# Reading side-chain swaps in a nanobody against a response regulator receiver domain

The target is a response regulator receiver domain-containing protein from Daejeonella.

Target sequence: MIPVLCINDNSINLFVQKRLLLQSGITDSVITAADGQEALDYYAKLKKTPGTNYPRLVLLDIHMPKVDGWEFLDKFSELYLPSFDETSVIINSFTVDENEINKAKSYPVIVDFVTSQLTADYFRKLALPGMQDKVV

Starting nanobody, numbered sequentially along the chain: EVQLVESGGGLVQAGGSLRLSCAASGFTVSNSRATWYRQAPGKEREWVAAISSKGNTEYADSVKGRFTISRDNSKNTVYLQMNSLKPEDTAVYYCNVQVYYGPLGYYDYWGQGTQVTVSS

Backbone model:
Amino acid sequence: MIPVLCINDNSINLFVQKRLLLQSGITDSVITAADGQEALDYYAKLKKTPGTNYPRLVLLDIHMPKVDGWEFLDKFSELYLPSFDETSVIINSFTVDENEINKAKSYPVIVDFVTSQLTADYFRKLALPGMQDKVV
Amino acid sequence: EVQLVESGGGLVQAGGSLRLSCAASGFTVSNSRATWYRQAPGKEREWVAAISSKGNTEYADSVKGRFTISRDNSKNTVYLQMNSLKPEDTAVYYCNVQVYYGPLGYYDYWGQGTQVTVSS
């Protein structure tokens, strides 16, 4: 089973994201990280065990302590993406900042930037044929 | 219809080489993830090597440096070149191809397997 990684410093947001992913039926394996450093540590461990399933989808919060979403993306793209090159990132942020939206366009790994509450139907659409482009 | 057919297995002496082929029909192997697995009698299926949709390759430690996975899109075929074969490489080898249609959506295709036997 291919896991989904949720990176968010708010435990309530992680709980909601996990419930929505499981409710959608697209995965039964959700991994959580409380900040960008925990997520980087996860990939460091994963790199030591080749052939282990890795998340094809990452739900990423931008504003986190220690290692924020942008620093995570930079380090992930440099250190881990070559080994995990089928990864797609969705940023979920309720703050609408045009500079951040534009910045997200410079990261090929980012497939969507969602400024509203995610839903189980949103995730189901990601698994449908022809849904490789951005949604919503 | 959709098929994956493995070939190239057989009996070979230790130290020898074989090239396994995994030919696809009904879909293209370009922009797919291909993986070779093997299963020896009485053992669980073991991951051996993978090539990503973007061409990145990975190998199990037990085969690293001896095996090479590759993909030829013009022949719609995935290969496993196996050099310096050892008796412990004896197994049925299975080809798996995942064809993506979204970040979380893929079709998962399996071949029937091809036997590799390495004698001492």
């Amino acid at each position: 089973m291919i896991p989904v990684l949720c990176i968010n410093d708010n435990s309530i947001n992680l709980f909601v994201q996990k419930r929505l992913l499981l409710q959608s039926g697209i995965t039964d394996s959700v991994i959580t990280a409380a900040d960008g450093q925990e997520a980087l540590d996860y990939y460091a461990k994963l790199k030591k065990t080749p052939g282990t399933n890795y998340p094809r989808l990452v739900l990423l919060d931008i504003h986190m302590p220690k290692v924020d979403g942008w620093e995570f993306l930079d380090k992930f793209s440099e250190l881990y993406l070559p080994s995990f090159d089928e990864t797609s990132v969705i940023i979920n942020s309720f703050t609408v900042d045009e500079n951040e939206i534009n910045k997200a366009k410079s990261y090929p790994v980012i497939v969507d930037f969602v400024t509203s509450q995610l839903t189980a139907d949103y995730f189901r659409k990601l698994a449908l044929p022809g849904m490789q482009d951005k949604v919503v | 219809e959709v098929q994956l057919v493995e070939s190239g297995g057989g009996l070979v002496q230790a130290g020898g080489s074989l090239r396994l082929s995994c030919a696809a029909s009904g879909f293209t192997v370009s922009n797919s993830r291909a993986t070779w697995y093997r299963q020896a009698p009485g053992k669980e299926r073991e991951w051996v090597a993978a090539i990503s949709s973007k061409g990145n390759t990975e190998y199990a430690d037990s085969v690293k440096g001896r095996f090479t996975i590759s993909r030829d899109n013009s022949k719609n075929t995935v290969y496993l070149q196996m050099n310096s074969l050892k008796p412990e490489d004896t197994a049925v080898y299975y080809c798996n191809v995942q064809v993506y249609y979204g970040p979380l959506g893929y079709y998962d295709y399996w071949g029937q397997g091809t036997q590799v036997t390495v004698s001492s």

All structures and changes in binding described here are computed predictions, not measurements.

## 1. What does S53T/Y59H do to CDR2?

The mutant ranks lower than the starting nanobody and has no reliable pose. Binder Ser53 hydrogen-bonds to target Glu86 through both backbone and side chain, whereas binder Tyr59 has no steady contact. Threonine keeps the hydroxyl, but its extra methyl may crowd that arrangement. The start remains the working design.

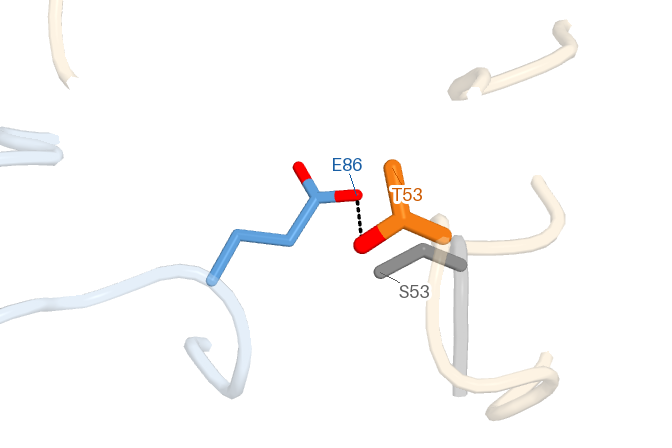
S53T beside target Glu86, with the old side chain gray, the new one orange and the target blue. Dashes in these pictures mark polar contacts in a single prediction; only those that persist from model to model count as bonds in the text.

## 2. How does S52N/L104I fare?

The modelled interaction weakens, and the placement becomes uncertain. Binder Ser52 hydrogen-bonds to target Asp85, and Leu104 in CDR3 rests against target Ile26 and Leu57. Both swaps preserve the general chemistry but alter shape, so either could spoil a close fit.

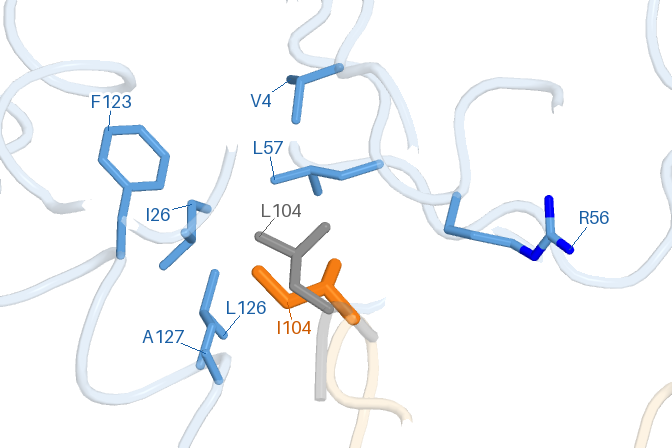
L104I near target Ile26, Arg56 and Leu57.

## 3. What follows from R33S/K54T/Y107S?

This mutant ranks far lower, with no dependable pose. In CDR1, Arg33 forms a salt bridge with target Glu86, despite lying near the like charge of target Arg56. Binder Lys54 hydrogen-bonds to the backbone of target Asp85, while Tyr107 has no steady partner. Removing positive charge opposite this acidic loop is a plausible cause.

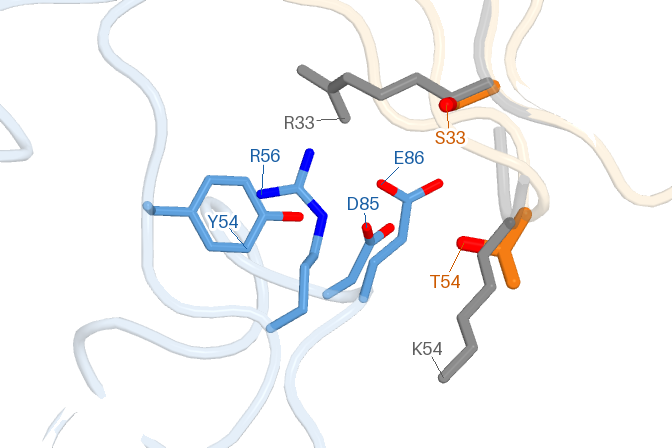
R33S/K54T overlaid on the earlier pose, with target Asp85 and Glu86.

## 4. Where does R33Y/Y101H/G105K rank?

It falls far below the working design and cannot be placed reliably. Tyrosine cannot reproduce the salt bridge from binder Arg33. In CDR3, histidine offers a smaller, more polar ring where Tyr101 meets target Leu128 and Pro129, and lysine adds bulk where Gly105 grazes target Ala127. Any of these could contribute.

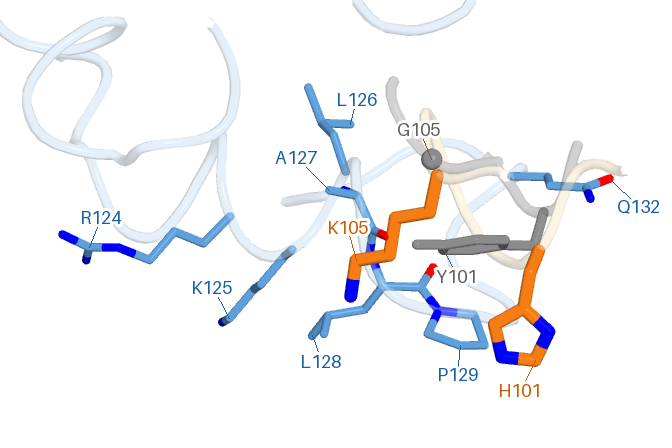
Y101H/G105K overlaid on the earlier pose, with target Ala127, Leu128 and Pro129.

## 5. What happens with E58L/G105P?

The modelled interaction gets stronger, and this mutant becomes the working design. In CDR2, Glu58 only brushes target Pro50, but leucine settles against Pro50 and Ser83. Binder Pro105 lies against target Ile2 and Arg56, replacing glycine's faint contact with Ala127.

The pose shifts too. Binder Gln98 gains a hydrogen bond to target Arg56, Leu104 also reaches that arginine, and Tyr106 moves from target Ile2 to Leu128. Added nonpolar contact and a stiffer CDR3 may both help, though neither swap is tested alone.

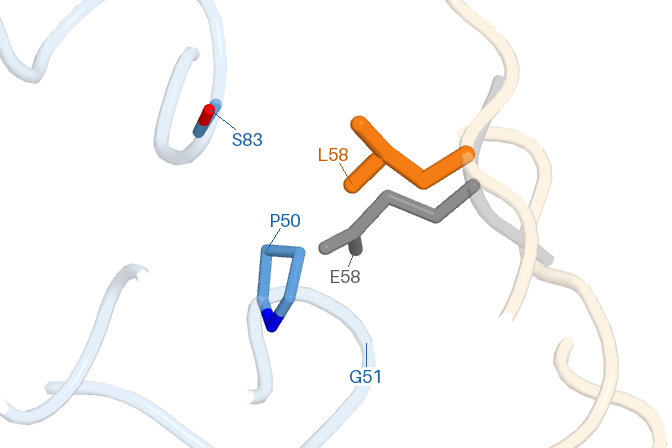
E58L beside target Pro50, Gly51 and Ser83.

## 6. How does R33K/P103N/Y106F compare?

It ranks much lower, and its pose is unresolved. Lysine keeps the charge of binder Arg33 but lacks its broad hydrogen-bonding tip. Asparagine puts a polar group where Pro103 touches target Leu126, and phenylalanine removes the hydroxyl from the ring against target Leu128. Their separate effects are unknown.

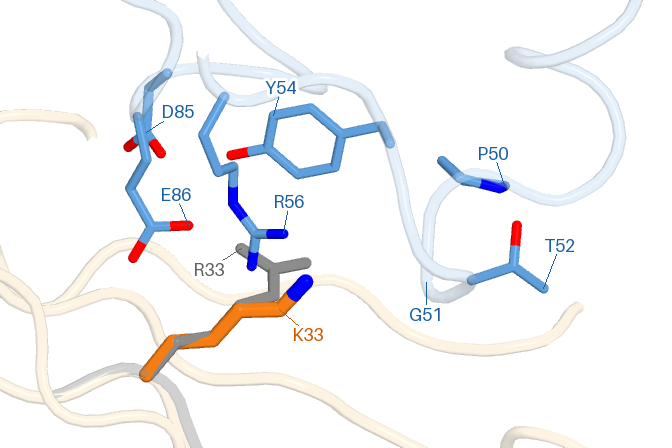
R33K overlaid on the earlier pose, with target Tyr54, Arg56 and Glu86.

## 7. What is the effect of K54R/Y106D?

The modelled interaction becomes far weaker. Binder Arg54 keeps lysine's contacts with target Asp85, including the backbone hydrogen bond. Asp106, however, only skims target Ala127, where tyrosine lay against Leu128. Binder Leu104 also loses target Arg56, and Tyr107 loses a hydrogen bond to the backbone of target Gln132. A small, charged group on a nonpolar patch is the likelier culprit.

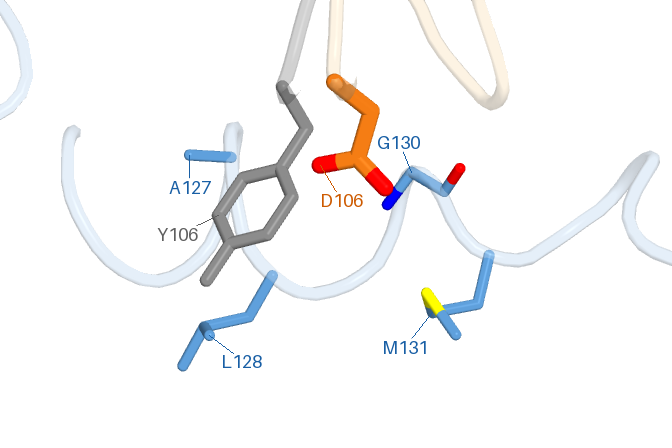
Y106D beside target Ala127 and Leu128.

## 8. What does K54R/P103I bring?

This pair ranks higher and becomes the working design. Binder Arg54 again preserves the contacts with target Asp85. Ile103 keeps proline's contact with target Leu126, reaches Gln132 and forms a backbone-to-backbone hydrogen bond with Leu126. Unlike proline, isoleucine has a backbone NH to donate, which may explain the gain.

Binder Tyr106 slides from target Leu128 to Ala127, and Tyr107 again loses its bond to Gln132. Arg54 is evidently tolerated, which strengthens the case against Y106D in the previous mutant.

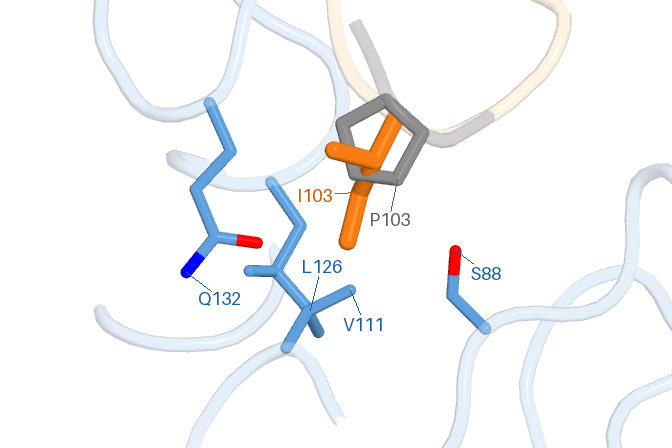
P103I among target Val111, Leu126 and Gln132.

## 9. Where does S32M/I103L/L104I lead?

The modelled interaction strengthens, so all three swaps enter the working design. Binder Leu103 nestles against target Val111, Met131 and Gln132 while keeping its backbone bond to Leu126. Ile104 trades target Leu57 for Ile2, retains Ile26, Arg56, Leu126 and Ala127, and adds its own backbone bond to Leu126. Binder Tyr106 regains target Leu128.

In CDR1, Ser32 grazes target Glu86 but Met32 has no steady contact, so a better CDR3 fit seems the likelier explanation. L104I also appeared in the lower-ranked second mutant, suggesting that S52N or the different surrounding loop mattered there.

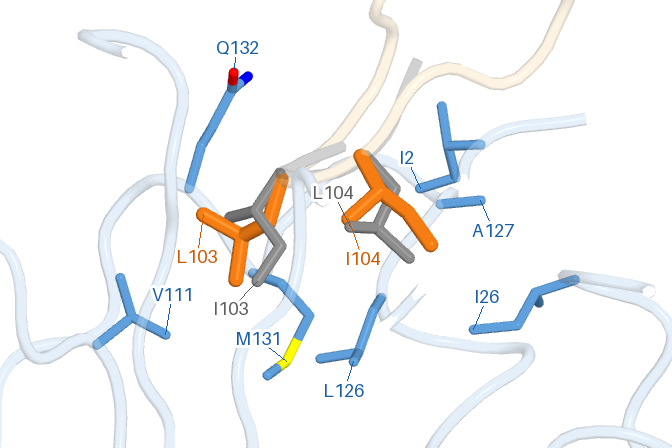
I103L/L104I with target Ile2, Ile26, Val111, Leu126 and Met131.

## 10. How does CDR3 respond to P105Y/Y106H?

The ranking drops sharply, and no trustworthy pose emerges. Binder Pro105 fits against target Ile2 and Arg56, and Tyr106 covers Ala127 and Leu128. A bulky tyrosine may disturb the bend that proline sets, while histidine offers less nonpolar surface next door.

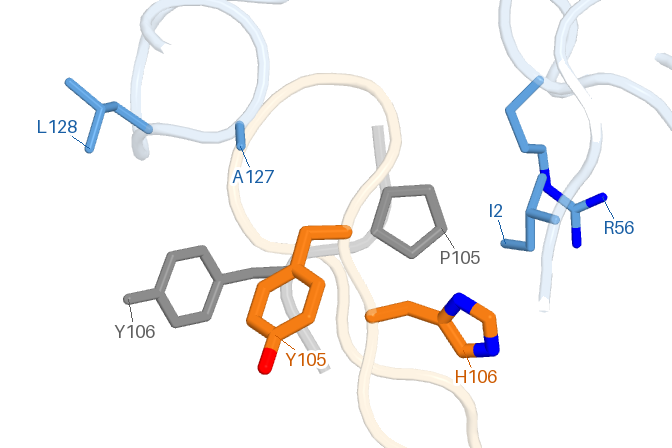
P105Y/Y106H near target Ile2, Arg56, Ala127 and Leu128.

## 11. What comes of L58R/P105L/D108S?

The modelled interaction is much weaker, with the placement in doubt. Arginine brings charge to where binder Leu58 meets target Pro50 and Ser83. Leucine keeps position 105 nonpolar but releases proline's backbone restraint. Binder Asp108 hardly reaches target Met1, making its replacement the least obvious cause.

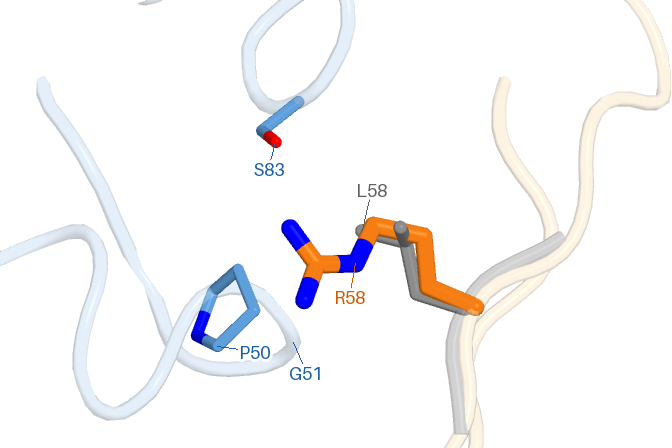
L58R overlaid on the earlier pose, with target Pro50, Gly51 and Ser83.

## 12. How does N56D/I104R rank?

It ranks far lower and lacks a settled pose. Binder Asn56 hydrogen-bonds to target Asp85 in the working design, so aspartate would face a like charge. Arg104 would put a positive charge into the largely nonpolar site that isoleucine fills, close to target Arg56. Either mismatch could be enough.

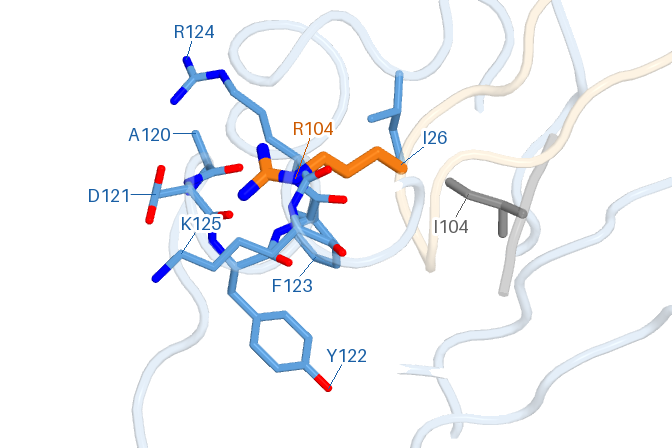
I104R overlaid on the earlier pose, with target Ile26, Phe123 and Lys125.

## 13. What does Y101R/L103R change?

The modelled interaction weakens greatly, leaving the pose uncertain. Binder Tyr101 leans on target Pro129, and Leu103 sits among Val111, Met131 and Gln132. These mostly nonpolar surfaces probably offer little compensation for drawing arginine out of water.

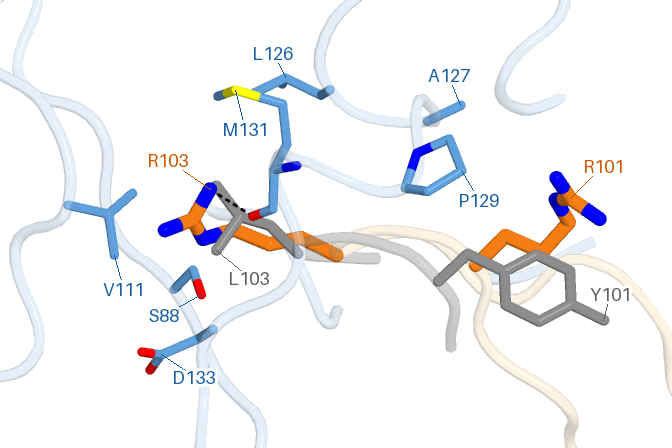
Y101R/L103R near target Val111, Pro129 and Met131.

## 14. How does R54Y/I104L/Y106M turn out?

This mutant ranks well below the working design, by a large margin, and has no firm placement. Tyrosine removes the binder's positive charge beside target Asp85, and methionine replaces the ring over target Ala127 and Leu128. Leucine served at binder position 104 earlier, so the other swaps are more suspect, although the loop has since changed.

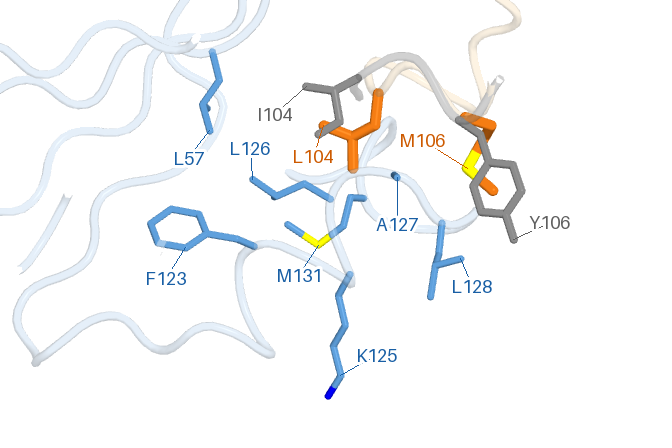
I104L/Y106M overlaid on the earlier pose, with target Leu57, Leu126, Ala127 and Leu128.

## 15. What results from S53P/Y100I?

A far weaker modelled interaction results, without a reliable pose. Binder Ser53 hydrogen-bonds to target Glu86, and Tyr100 in CDR3 bonds to both Glu86 and target Arg56. Proline has neither serine's hydroxyl nor its backbone NH, and isoleucine lacks tyrosine's hydroxyl, so this polar network probably comes apart.

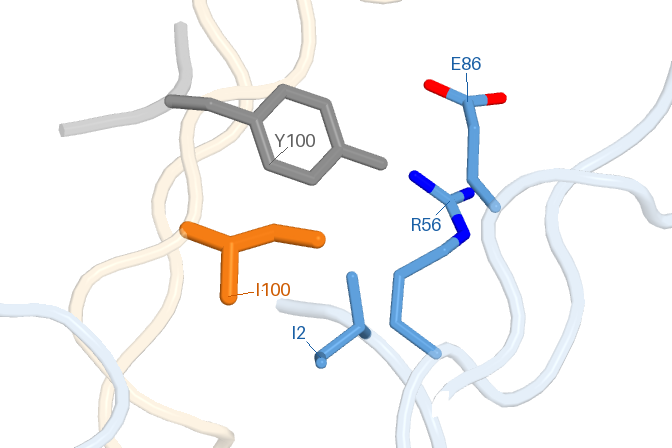
Y100I overlaid on the earlier pose, with target Ile2, Arg56 and Glu86.

## 16. Where does A50S/R54E stand?

It ranks much lower, and its position on the target is unclear. Serine adds a hydroxyl where binder Ala50, in CDR2, touches target Gly51. Glutamate reverses the charge of binder Arg54 beside target Asp85 and Glu86, making repulsion a reasonable, though unproven, explanation.

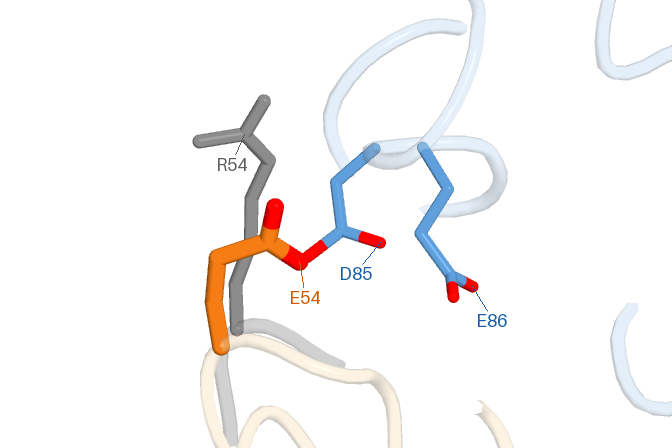
R54E overlaid on the earlier pose, with target Asp85 and Glu86.

## 17. What about R54K/N56Y?

The modelled interaction is far weaker, and the pose cannot be trusted. Lysine at binder position 54 made the same contacts with target Asp85 in earlier designs. Suspicion therefore falls on Tyr56, whose ring may be too large to reproduce asparagine's hydrogen bond to that aspartate.

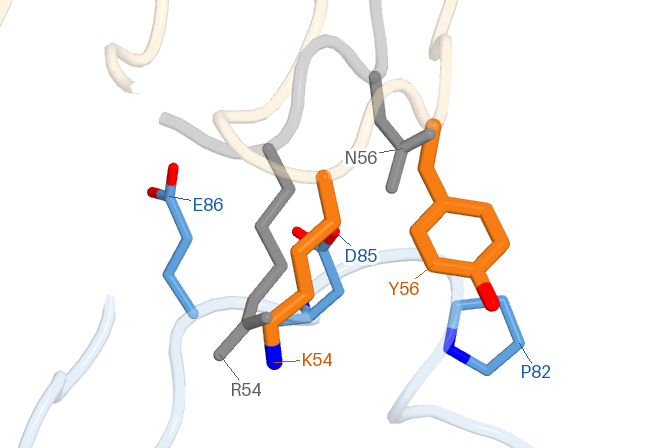
R54K/N56Y near target Pro82, Asp85 and Glu86.

## 18. What does R33Q/S52K/S53Q do?

The mutant ranks far lower, with no convincing placement. Binder Arg33 lies against target Tyr54 and pairs with Glu86, a salt bridge that glutamine cannot form. Binder Ser52 and Ser53 hydrogen-bond to target Asp85 and Glu86, respectively. Their longer replacements may not fit, even though lysine's charge complements the loop.

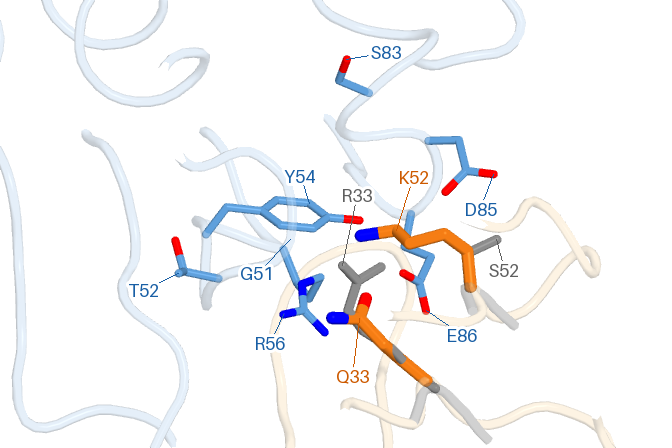
R33Q/S52K overlaid on the earlier pose, with target Tyr54, Asp85 and Glu86.

## What does this target want from a binder?

The best design is the ninth mutant, carrying S32M/K54R/E58L/P103L/L104I/G105P. It ranks far higher than the start, and its interface is predicted with confidence.

Final sequence: EVQLVESGGGLVQAGGSLRLSCAASGFTVSNMRATWYRQAPGKEREWVAAISSRGNTLYADSVKGRFTISRDNSKNTVYLQMNSLKPEDTAVYYCNVQVYYGLIPYYDYWGQGTQVTVSS

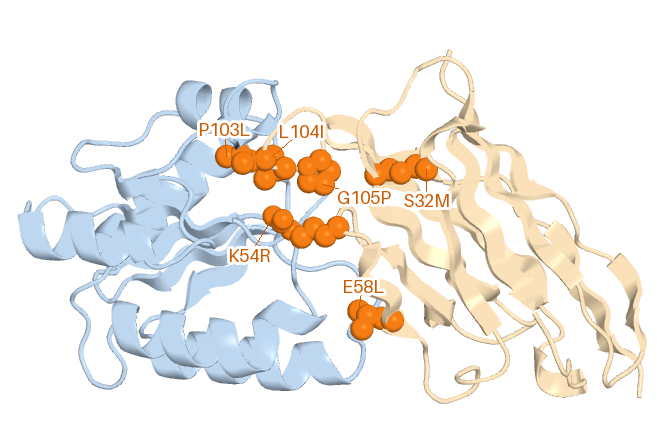
The final complex, with the target pale blue, the binder pale orange and side chains that differ from the start as orange spheres.

At the target's acidic Asp85–Glu86 loop, the predictions favor binder Arg33 for the salt bridge, a positive side chain at 54, and compact hydrogen-bonding residues in Ser52, Ser53 and Asn56. Binder Tyr100 links Glu86 to target Arg56, while Gln98 bonds to target Asn53 and Arg56.

Elsewhere they favor well-fitted nonpolar side chains. Framework Trp47, Ala50 and Leu58 of the binder cover the target loop around Pro50 and Gly51. In CDR3, Leu103 and Ile104 fill hydrophobic sites, and the backbone from Gly102 to Ile104 hydrogen-bonds to target Leu126 and Ala127. Binder Pro105 sits against target Ile2 and Arg56, while Tyr101 and Tyr106 cover target Ala127 through Pro129.

The predictions disfavor acidic or bulky replacements facing Asp85 and Glu86, loss of Arg33, and charge at binder positions 58, 101, 103, 104 and 106. Because every mutant combines swaps, these patterns are better supported than a verdict on any single residue.